# Mutating a nanobody against a DUF3055 protein

The target was a DUF3055 domain-containing protein from Bacillaceae, possibly a single domain of it, and the binder was a 124-residue nanobody.

Target sequence: MVNERLIIHDDKEEIDTRFISFKGNNYRFDLALAASKRYQGKTMVMDLNGNQFAIINKAEAAEPGILEHYFHYTEMKAEELRMFLLEVLD

Starting design: EVQVVESGGGLVQPGGSLRLSCAASGFTSGDVTILFAWYRQAPGNQHERVAIINSSGFTDYRDSVKGRFTISRDNAKNTGYLQMNSLKSEDTAVYYCATTILYLGRPPTFSTYWGQGTQVTVSS

Folding the sequences together gives this model.
């Protein structure tokens, strides 16, 4: 009988999560931002209206194509999110 | 009325330099944060971001301009700058300044304002 409940890693962590809604010129964003030591200085940025998230830092948020890829955004929508994240990510 | 005025474009030979300026004015004072970004568009191409500087001085550059272009800002004048050195023919484009005014209240809001564009032509 195969043991199908082999746990490879099981940690608990309480993390502060910031829930933010904002609107840029054309798009509304409803986000959760969660930072944890397990992310090595990165932040989990969660799109609360979709099933998409990214674990990123400021430099990654600035990189062309990264937000578009992770969130499946058009360039126009991603630029609005990017401008916000560049001010609020560490 | 918020205004964004670009200047500094022109015709230059390959290897030359230009400095672009982006002056932002007409926004209501208060607890606001300003970001500057430069975009460019050549005929037949999509626009692309060239450089960005946030309120704390964090900068990011497109790979093709790293080491040649420098973005900077003068907060007292609400002005962003793009120093463009070692210009190449592929840098020929209309350059646009985007100025984002961010209010970090609750809820946060922002608006981005664009200049009319300034032509940069690199030709022998």
């Amino acid at each position: 009988m195969v043991n199908e409940r082999l746990i490879i890693h099981d940690d608990k962590e309480e993390i502060d999560t910031r829930f933010i809604s904002f609107k840029g010129n054309n798009y509304r964003f409803d986000l959760a931002l969660a930072a944890s030591k397990r992310y090595q200085g990165k932040t989990m940025v969660m799109d609360l209206n979709g099933n998409q998230f990214a674990i990123i830092n400021k430099a990654e948020a600035a990189e062309p194509g990264i937000l578009e890829h992770y969130f499946h955004y058009t360039e126009m929508k991603a630029e609005e999110l990017r401008m916000f994240l560049l001010e609020v990510l560490d | 009325e918020v205004q964004v005025v670009e200047s500094g474009g022109g015709l230059v030979q390959p290897g030359g330099s230009l400095r672009l300026s982006c002056a932002a004015s007409g926004f209501t004072s208060g607890d606001v944060t300003i970001l500057f970004a430069w975009y460019r568009q050549a005929p037949g191409n999509q626009h692309e971001r060239v450089a960005i500087i946030n309120s704390s001085g964090f900068t990011d550059y497109r790979d093709s301009v790293k080491g040649r272009f420098t973005i900077s800002r003068d907060n007292a004048k609400n002005t962003g700058y793009l120093q463009m050195n070692s210009l190449k023919s592929e840098d020929t484009a209309v350059y646009y300044c985007a100025t984002t005014i961010l209010y970090l209240g609750r809820p946060p809001t922002f608006s981005t304002y664009w200049g009319q564009g300034t032509q940069v032509t690199v030709s022998s």

Residues are numbered sequentially along each chain, without an antibody numbering scheme. All structures and effects on binding described here were computed, and none was measured.

The starting nanobody sat mainly against the target helix bearing E79, M83, L86 and E87. Its CDR1 and CDR2 loops gathered around the last three of these, while framework residues Y39 and R49 met target E79 through a hydrogen bond and a salt bridge, respectively. CDR2 also reached a second target helix at K58, A59 and A62, and CDR3 lay beside the target segment from F22 to N25. This design served as the first lead.

## Round 1: N54V/F110N

In the binder's CDR2, N54 hydrogen-bonded to the backbone of target L86, and in CDR3, F110 rested against target F22, G24 and E80. By the model's reckoning, the N54V/F110N variant was a far weaker binder than the starting design, which remained the lead.

The variant could not be placed reliably on the target. Valine has no side-chain hydrogen-bonding group, and asparagine offers little hydrophobic surface, so either mutation could have been responsible.

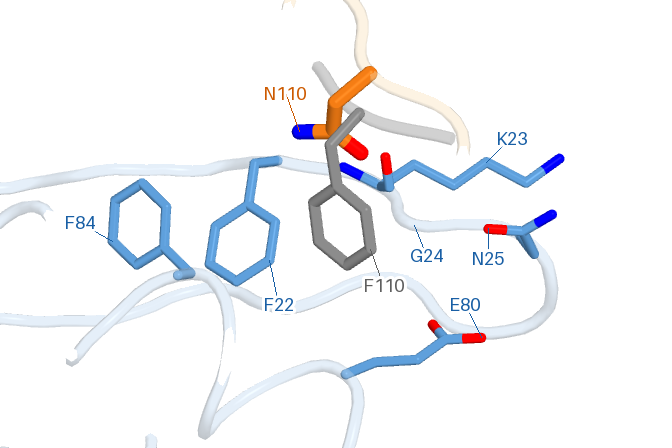
F110N, with the variant overlaid on the earlier pose near target F22, G24, E80 and F84, shows the old side chain in gray, the new one in orange and target residues in blue. The close-ups each come from a single predicted structure, whose polar contacts are dashed; a bond that most other predictions lack is treated as absent in the text.

## Round 2: N54K

This mutation put a long, positive lysine in place of the binder asparagine that bonded to the backbone of target L86. N54K was expected to weaken the complex greatly, and it was dropped.

Again, no dependable pose emerged. A backbone hydrogen bond demands a particular distance and angle, which the short amide probably supplied and lysine could not.

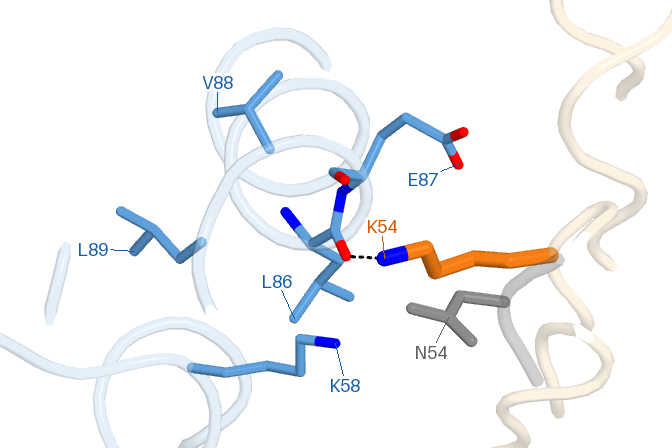
Binder mutation N54K is shown with target K58, L86, E87, V88 and L89.

## Round 3: F110L

Binder F110, whose ring lay against target F22, G24 and E80, became a smaller, branched leucine. The sequence containing F110L was predicted to bind much more tightly and became the current lead.

L110 kept the contact with target F22, traded G24 and E80 for M83 and F84, and formed a backbone-to-backbone hydrogen bond with K23. Elsewhere, binder T33 gained a hydrogen bond to target E87. Leucine seemed to fit the hydrophobic patch between strand and helix better, perhaps letting the two backbones approach.

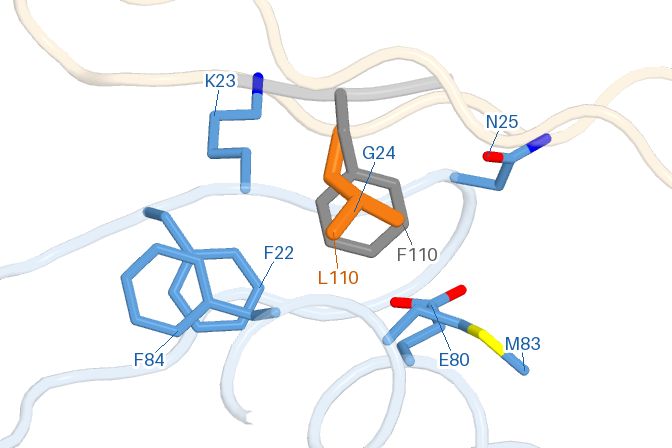
Binder mutation F110L is shown with target F22, K23, E80, M83 and F84.

## Round 4: S111N

S111, in the binder's CDR3, only grazed target N25. Variant S111N was classed as preserving predicted affinity, and the current lead kept its serine.

The asparagine also just brushed N25. Exchanging small polar residues at the edge of the interface apparently mattered little.

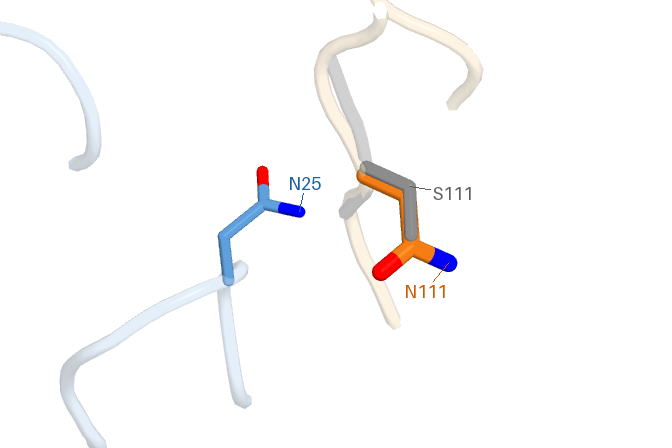
Binder mutation S111N is shown beside target N25.

## Round 5: I52M/F58M

In the binder's CDR2, I52 touched target M83 and L86, while F58 spanned target K58, A59, A62 and L86. Against the current lead, the computed outcome of I52M/F58M was negative for binding, so neither mutation was kept.

M52 retained only target L86, and M58 only target K58. Binder L102 also lost touch with target E87. Methionine is hydrophobic, but its flexible chain may have been a poor substitute for a branched side chain or a flat ring. The cost of each mutation could not be separated.

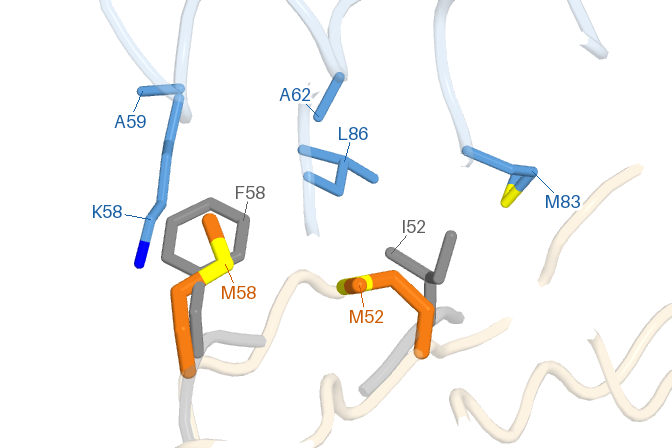
Binder mutations I52M and F58M are shown with target K58, A59, A62, M83 and L86.

## Round 6: L35M/S55Y

In the current lead, CDR1 residue L35 nestled against target M83, L86 and E87, and CDR2 residue S55 hydrogen-bonded to E87 through both backbone and side chain. L35M/S55Y came out worse in predicted binding and was set aside.

M35 no longer reached target L86, Y55 kept only its backbone bond, and binder T33 lost its hydrogen bond to E87. Thinner packing, a poorer polar network around the glutamate, or both could explain the decline.

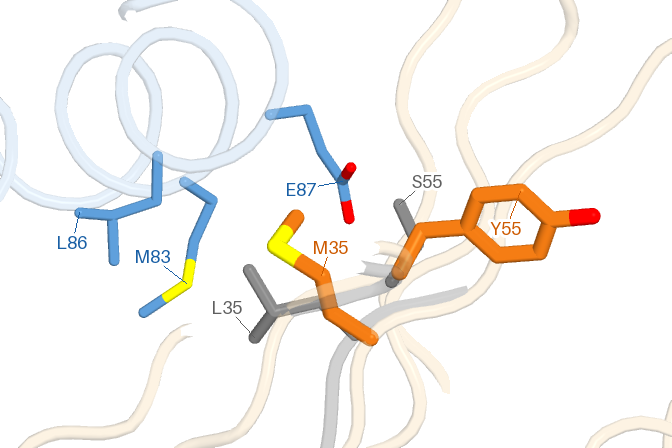
Binder mutations L35M and S55Y are shown with target M83, L86 and E87.

## Round 7: F58I

Isoleucine replaced the binder ring that covered target K58, A59, A62 and L86. The model judged F58I a far weaker binder than the current lead, which stood.

There was no trustworthy pose from which to read contacts. Still, this single mutation suggested that hydrophobicity alone was insufficient at binder position 58. Alanines make a shallow helical surface, which a broad ring may cover better than a compact, branched side chain.

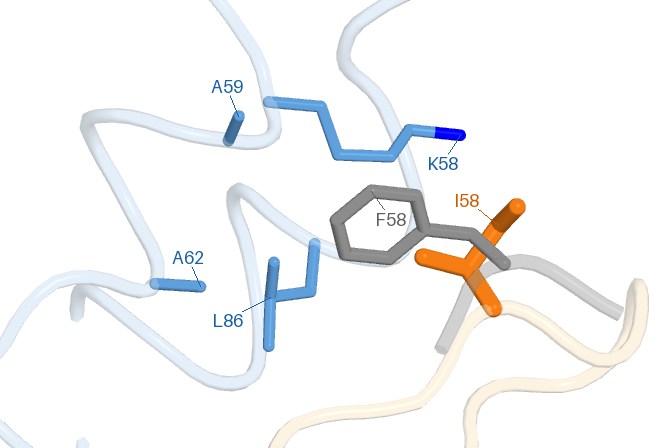
Binder mutation F58I is shown with target K58, A59, A62 and L86.

## Round 8: T33K/F58W

Binder T33, in CDR1, hydrogen-bonded to target E87, while binder F58 bridged target L86 and the helix bearing K58, A59 and A62. T33K/F58W was expected to strengthen the complex, and both mutations joined F110L in the current lead.

K33 lay against E87 without the former hydrogen bond, and W58 touched the same residues as phenylalanine had. The larger ring may have covered them more fully, and lysine's charge may have suited the nearby glutamate, although no salt bridge appeared. Neither mutation could be credited alone.

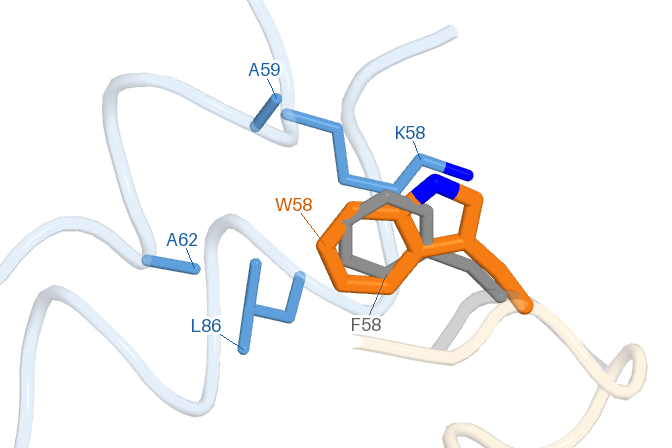
Binder mutation F58W is shown with target K58, A59, A62 and L86.

## Round 9: L35F/L102N

Binder L35 contacted target M83, L86 and E87, and CDR3 residue L102 contacted target F84 and E87. The sequence containing L35F/L102N was predicted to bind much more loosely and was discarded.

F35 lost target L86, and N102 was left skimming E87. Binder K33 parted from target E87 and binder L110 from target F22, although binder P108 picked up F22. Added bulk at position 35 or lost hydrophobic surface at 102 may have shifted the neighboring loops.

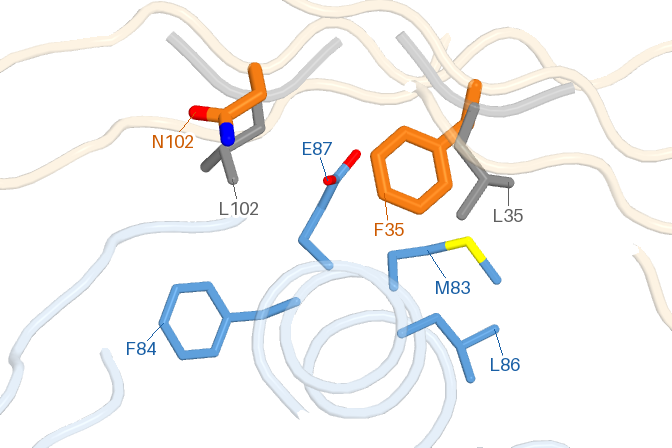
Binder mutations L35F and L102N are shown with target M83, F84, L86 and E87.

## Round 10: S55K

Binder S55, which held target E87 through its backbone and hydroxyl, became lysine. The prediction marked S55K as sharply lowering affinity, leaving the current lead in place.

K55 preserved the backbone bond but made no side-chain bond or salt bridge to E87. Binder L35 also lost target L86, and binder L102 lost E87. A small, well-placed hydroxyl was apparently worth more here than an opposite charge on a long chain.

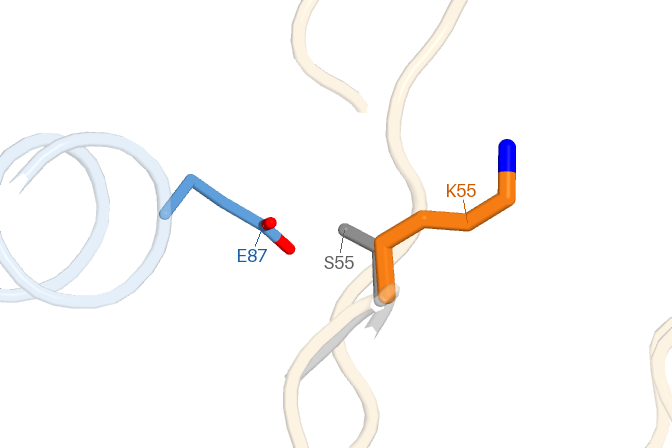
Binder mutation S55K is shown beside target E87.

## Round 11: L104W

L104, in the binder's CDR3, had no consistent contact with the target. The computed effect of L104W on binding was positive, and the mutation was carried into the current lead.

W104 reached target I20, F84 and V88, a hydrophobic patch shared by a strand and the main helix. Tryptophan probably spanned a gap that leucine could not, burying enough surface to outweigh a lost contact between binder L35 and target M83.

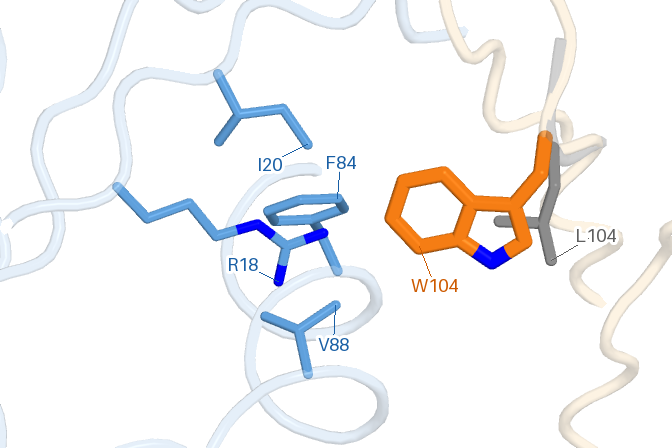
Binder mutation L104W is shown with target R18, I20, F84 and V88.

## Round 12: L35Y/W58E

Binder L35 now touched target L86 and E87, while binder W58 covered target K58, A59, A62 and L86. By the model's estimate, L35Y/W58E was a far weaker binder than the current lead, and it went no further.

No reliable pose was found, so contacts could not explain the result. Tyrosine may have crowded position 35, while glutamate would have put a charge on a largely nonpolar surface, even with target K58 nearby.

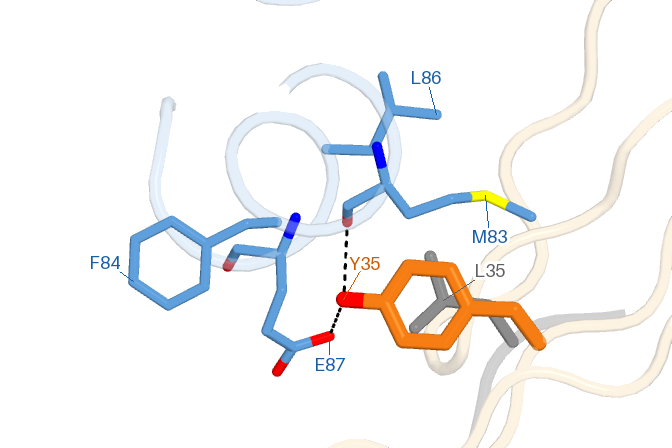
Binder mutation L35Y is shown with target M83, F84, L86 and E87.

## Round 13: S55H/W104Q

Binder S55 hydrogen-bonded to target E87, and binder W104 lay on target I20, F84 and V88. S55H/W104Q was expected to weaken the complex and was not adopted.

H55 maintained the hydrogen bonding and also packed against E87, whereas Q104 made no lasting contact. Binder L35 regained target M83, but binder L102 lost E87. Uncovering the hydrophobic patch seemed the likelier cause, though histidine was not tested alone.

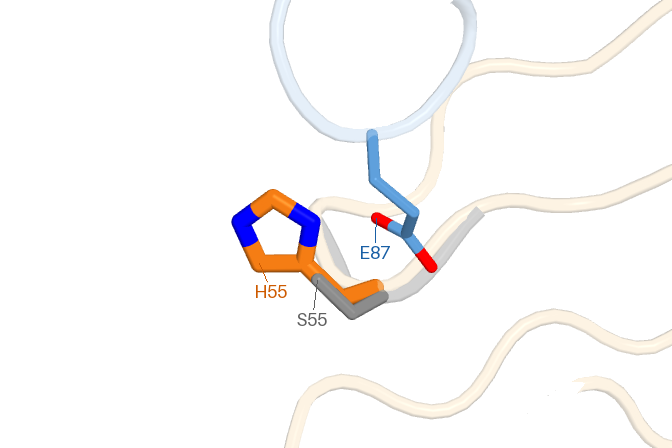
Binder mutation S55H is shown beside target E87.

## Round 14: N54F

Phenylalanine replaced binder N54, the hydrogen-bond partner of the target L86 backbone. The sequence containing N54F bound far more loosely in the prediction, so asparagine stayed.

F54 pressed against target M83, L86 and E87, and binder L35 regained M83, but the hydrogen bond was gone. Binder R49 also lost its bond to the target A62 backbone, while binder I52 and W58 lost target L86 and A59, respectively. The ring appeared to make its contacts at the expense of its neighbors.

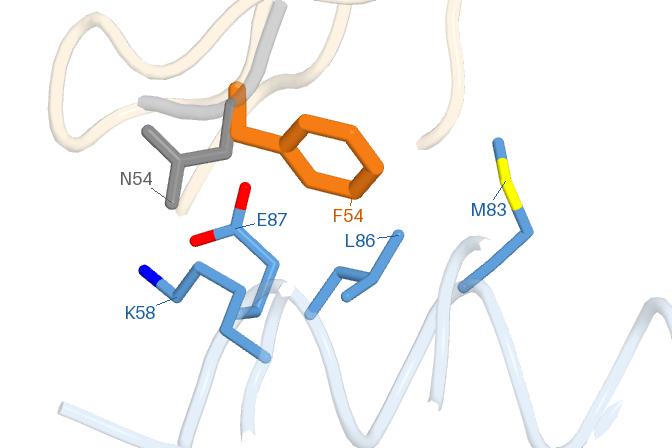
Binder mutation N54F is shown with target K58, M83, L86 and E87.

## Round 15: W58F/W104R

Binder W58 rested on target K58, A59, A62 and L86, and binder W104 on target I20, F84 and V88. Compared with the current lead, W58F/W104R was rated as greatly lowering predicted affinity, and both tryptophans were retained.

F58 kept the same partners, but R104 found no stable one. The variant did gain a hydrogen bond from binder K33 to the target E87 backbone, and contacts from binder L35 and P107 to target M83 and K23, respectively. Arginine probably suited the hydrophobic patch poorly, and the smaller ring at position 58 may have added to the cost.

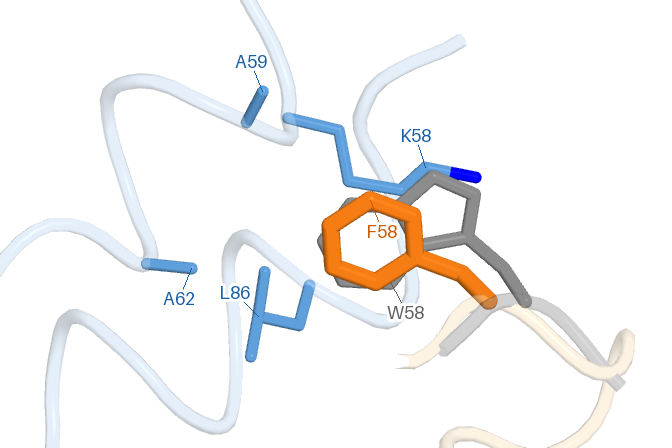
Binder mutation W58F is shown with target K58, A59, A62 and L86.

## Round 16: S111N

Binder S111, still in only glancing contact with target N25, was changed to asparagine again, now in the updated lead. The computed outcome was about flat for binding, and serine was kept.

N111 scarcely met N25, again suggesting that this side chain contributed little.

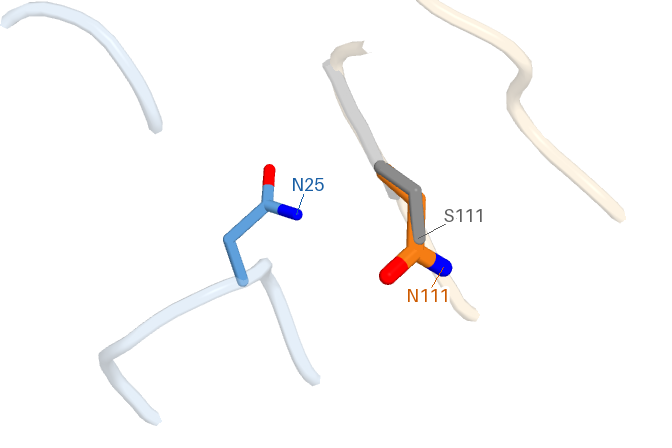
Binder mutation S111N is shown next to target N25.

## The design with T33K/F58W/L104W/F110L

The best design overall was the lead from round 11. It was predicted to bind far better than the start, and its interface was modelled with confidence.

Final sequence: EVQVVESGGGLVQPGGSLRLSCAASGFTSGDVKILFAWYRQAPGNQHERVAIINSSGWTDYRDSVKGRFTISRDNAKNTGYLQMNSLKSEDTAVYYCATTILYWGRPPTLSTYWGQGTQVTVSS

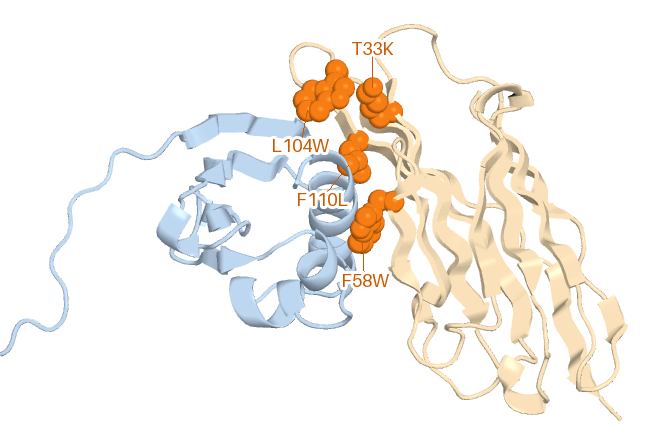
The whole final complex is shown with the target in pale blue, the binder in pale orange and the side chains that differ from the start as orange spheres.

## What this target wants from a binder

The predictions favored well-fitted hydrophobic side chains on three target patches. Leucine at binder position 110 suited target F22, M83 and F84, and tryptophan at 104 reached target I20, F84 and V88. An aromatic ring at binder position 58 covered target K58, A59, A62 and L86, with tryptophan favored when introduced alongside K33. Binder L35, I52, T100 and L102 filled in along the main helix.

They also favored keeping the short polar anchors, binder N54 for the target L86 backbone and binder S55 for target E87. Framework Y39 and R49 held target E79, and the CDR3 backbone at 108, 110 and 112 bonded to target K23 and N25, although these contributions were not tested separately. Binder position 111 accepted serine or asparagine.

The clearest changes to avoid, by these predictions, were lysine or phenylalanine at binder position 54, lysine at 55 and isoleucine at 58. Paired mutations gave less direct warnings against replacing L35 or I52, and against polar or charged residues at 58, 102, 104 and 110. Overall, the modelled interface rewarded covering nonpolar surface while leaving the hydrogen bonds of N54 and S55 intact.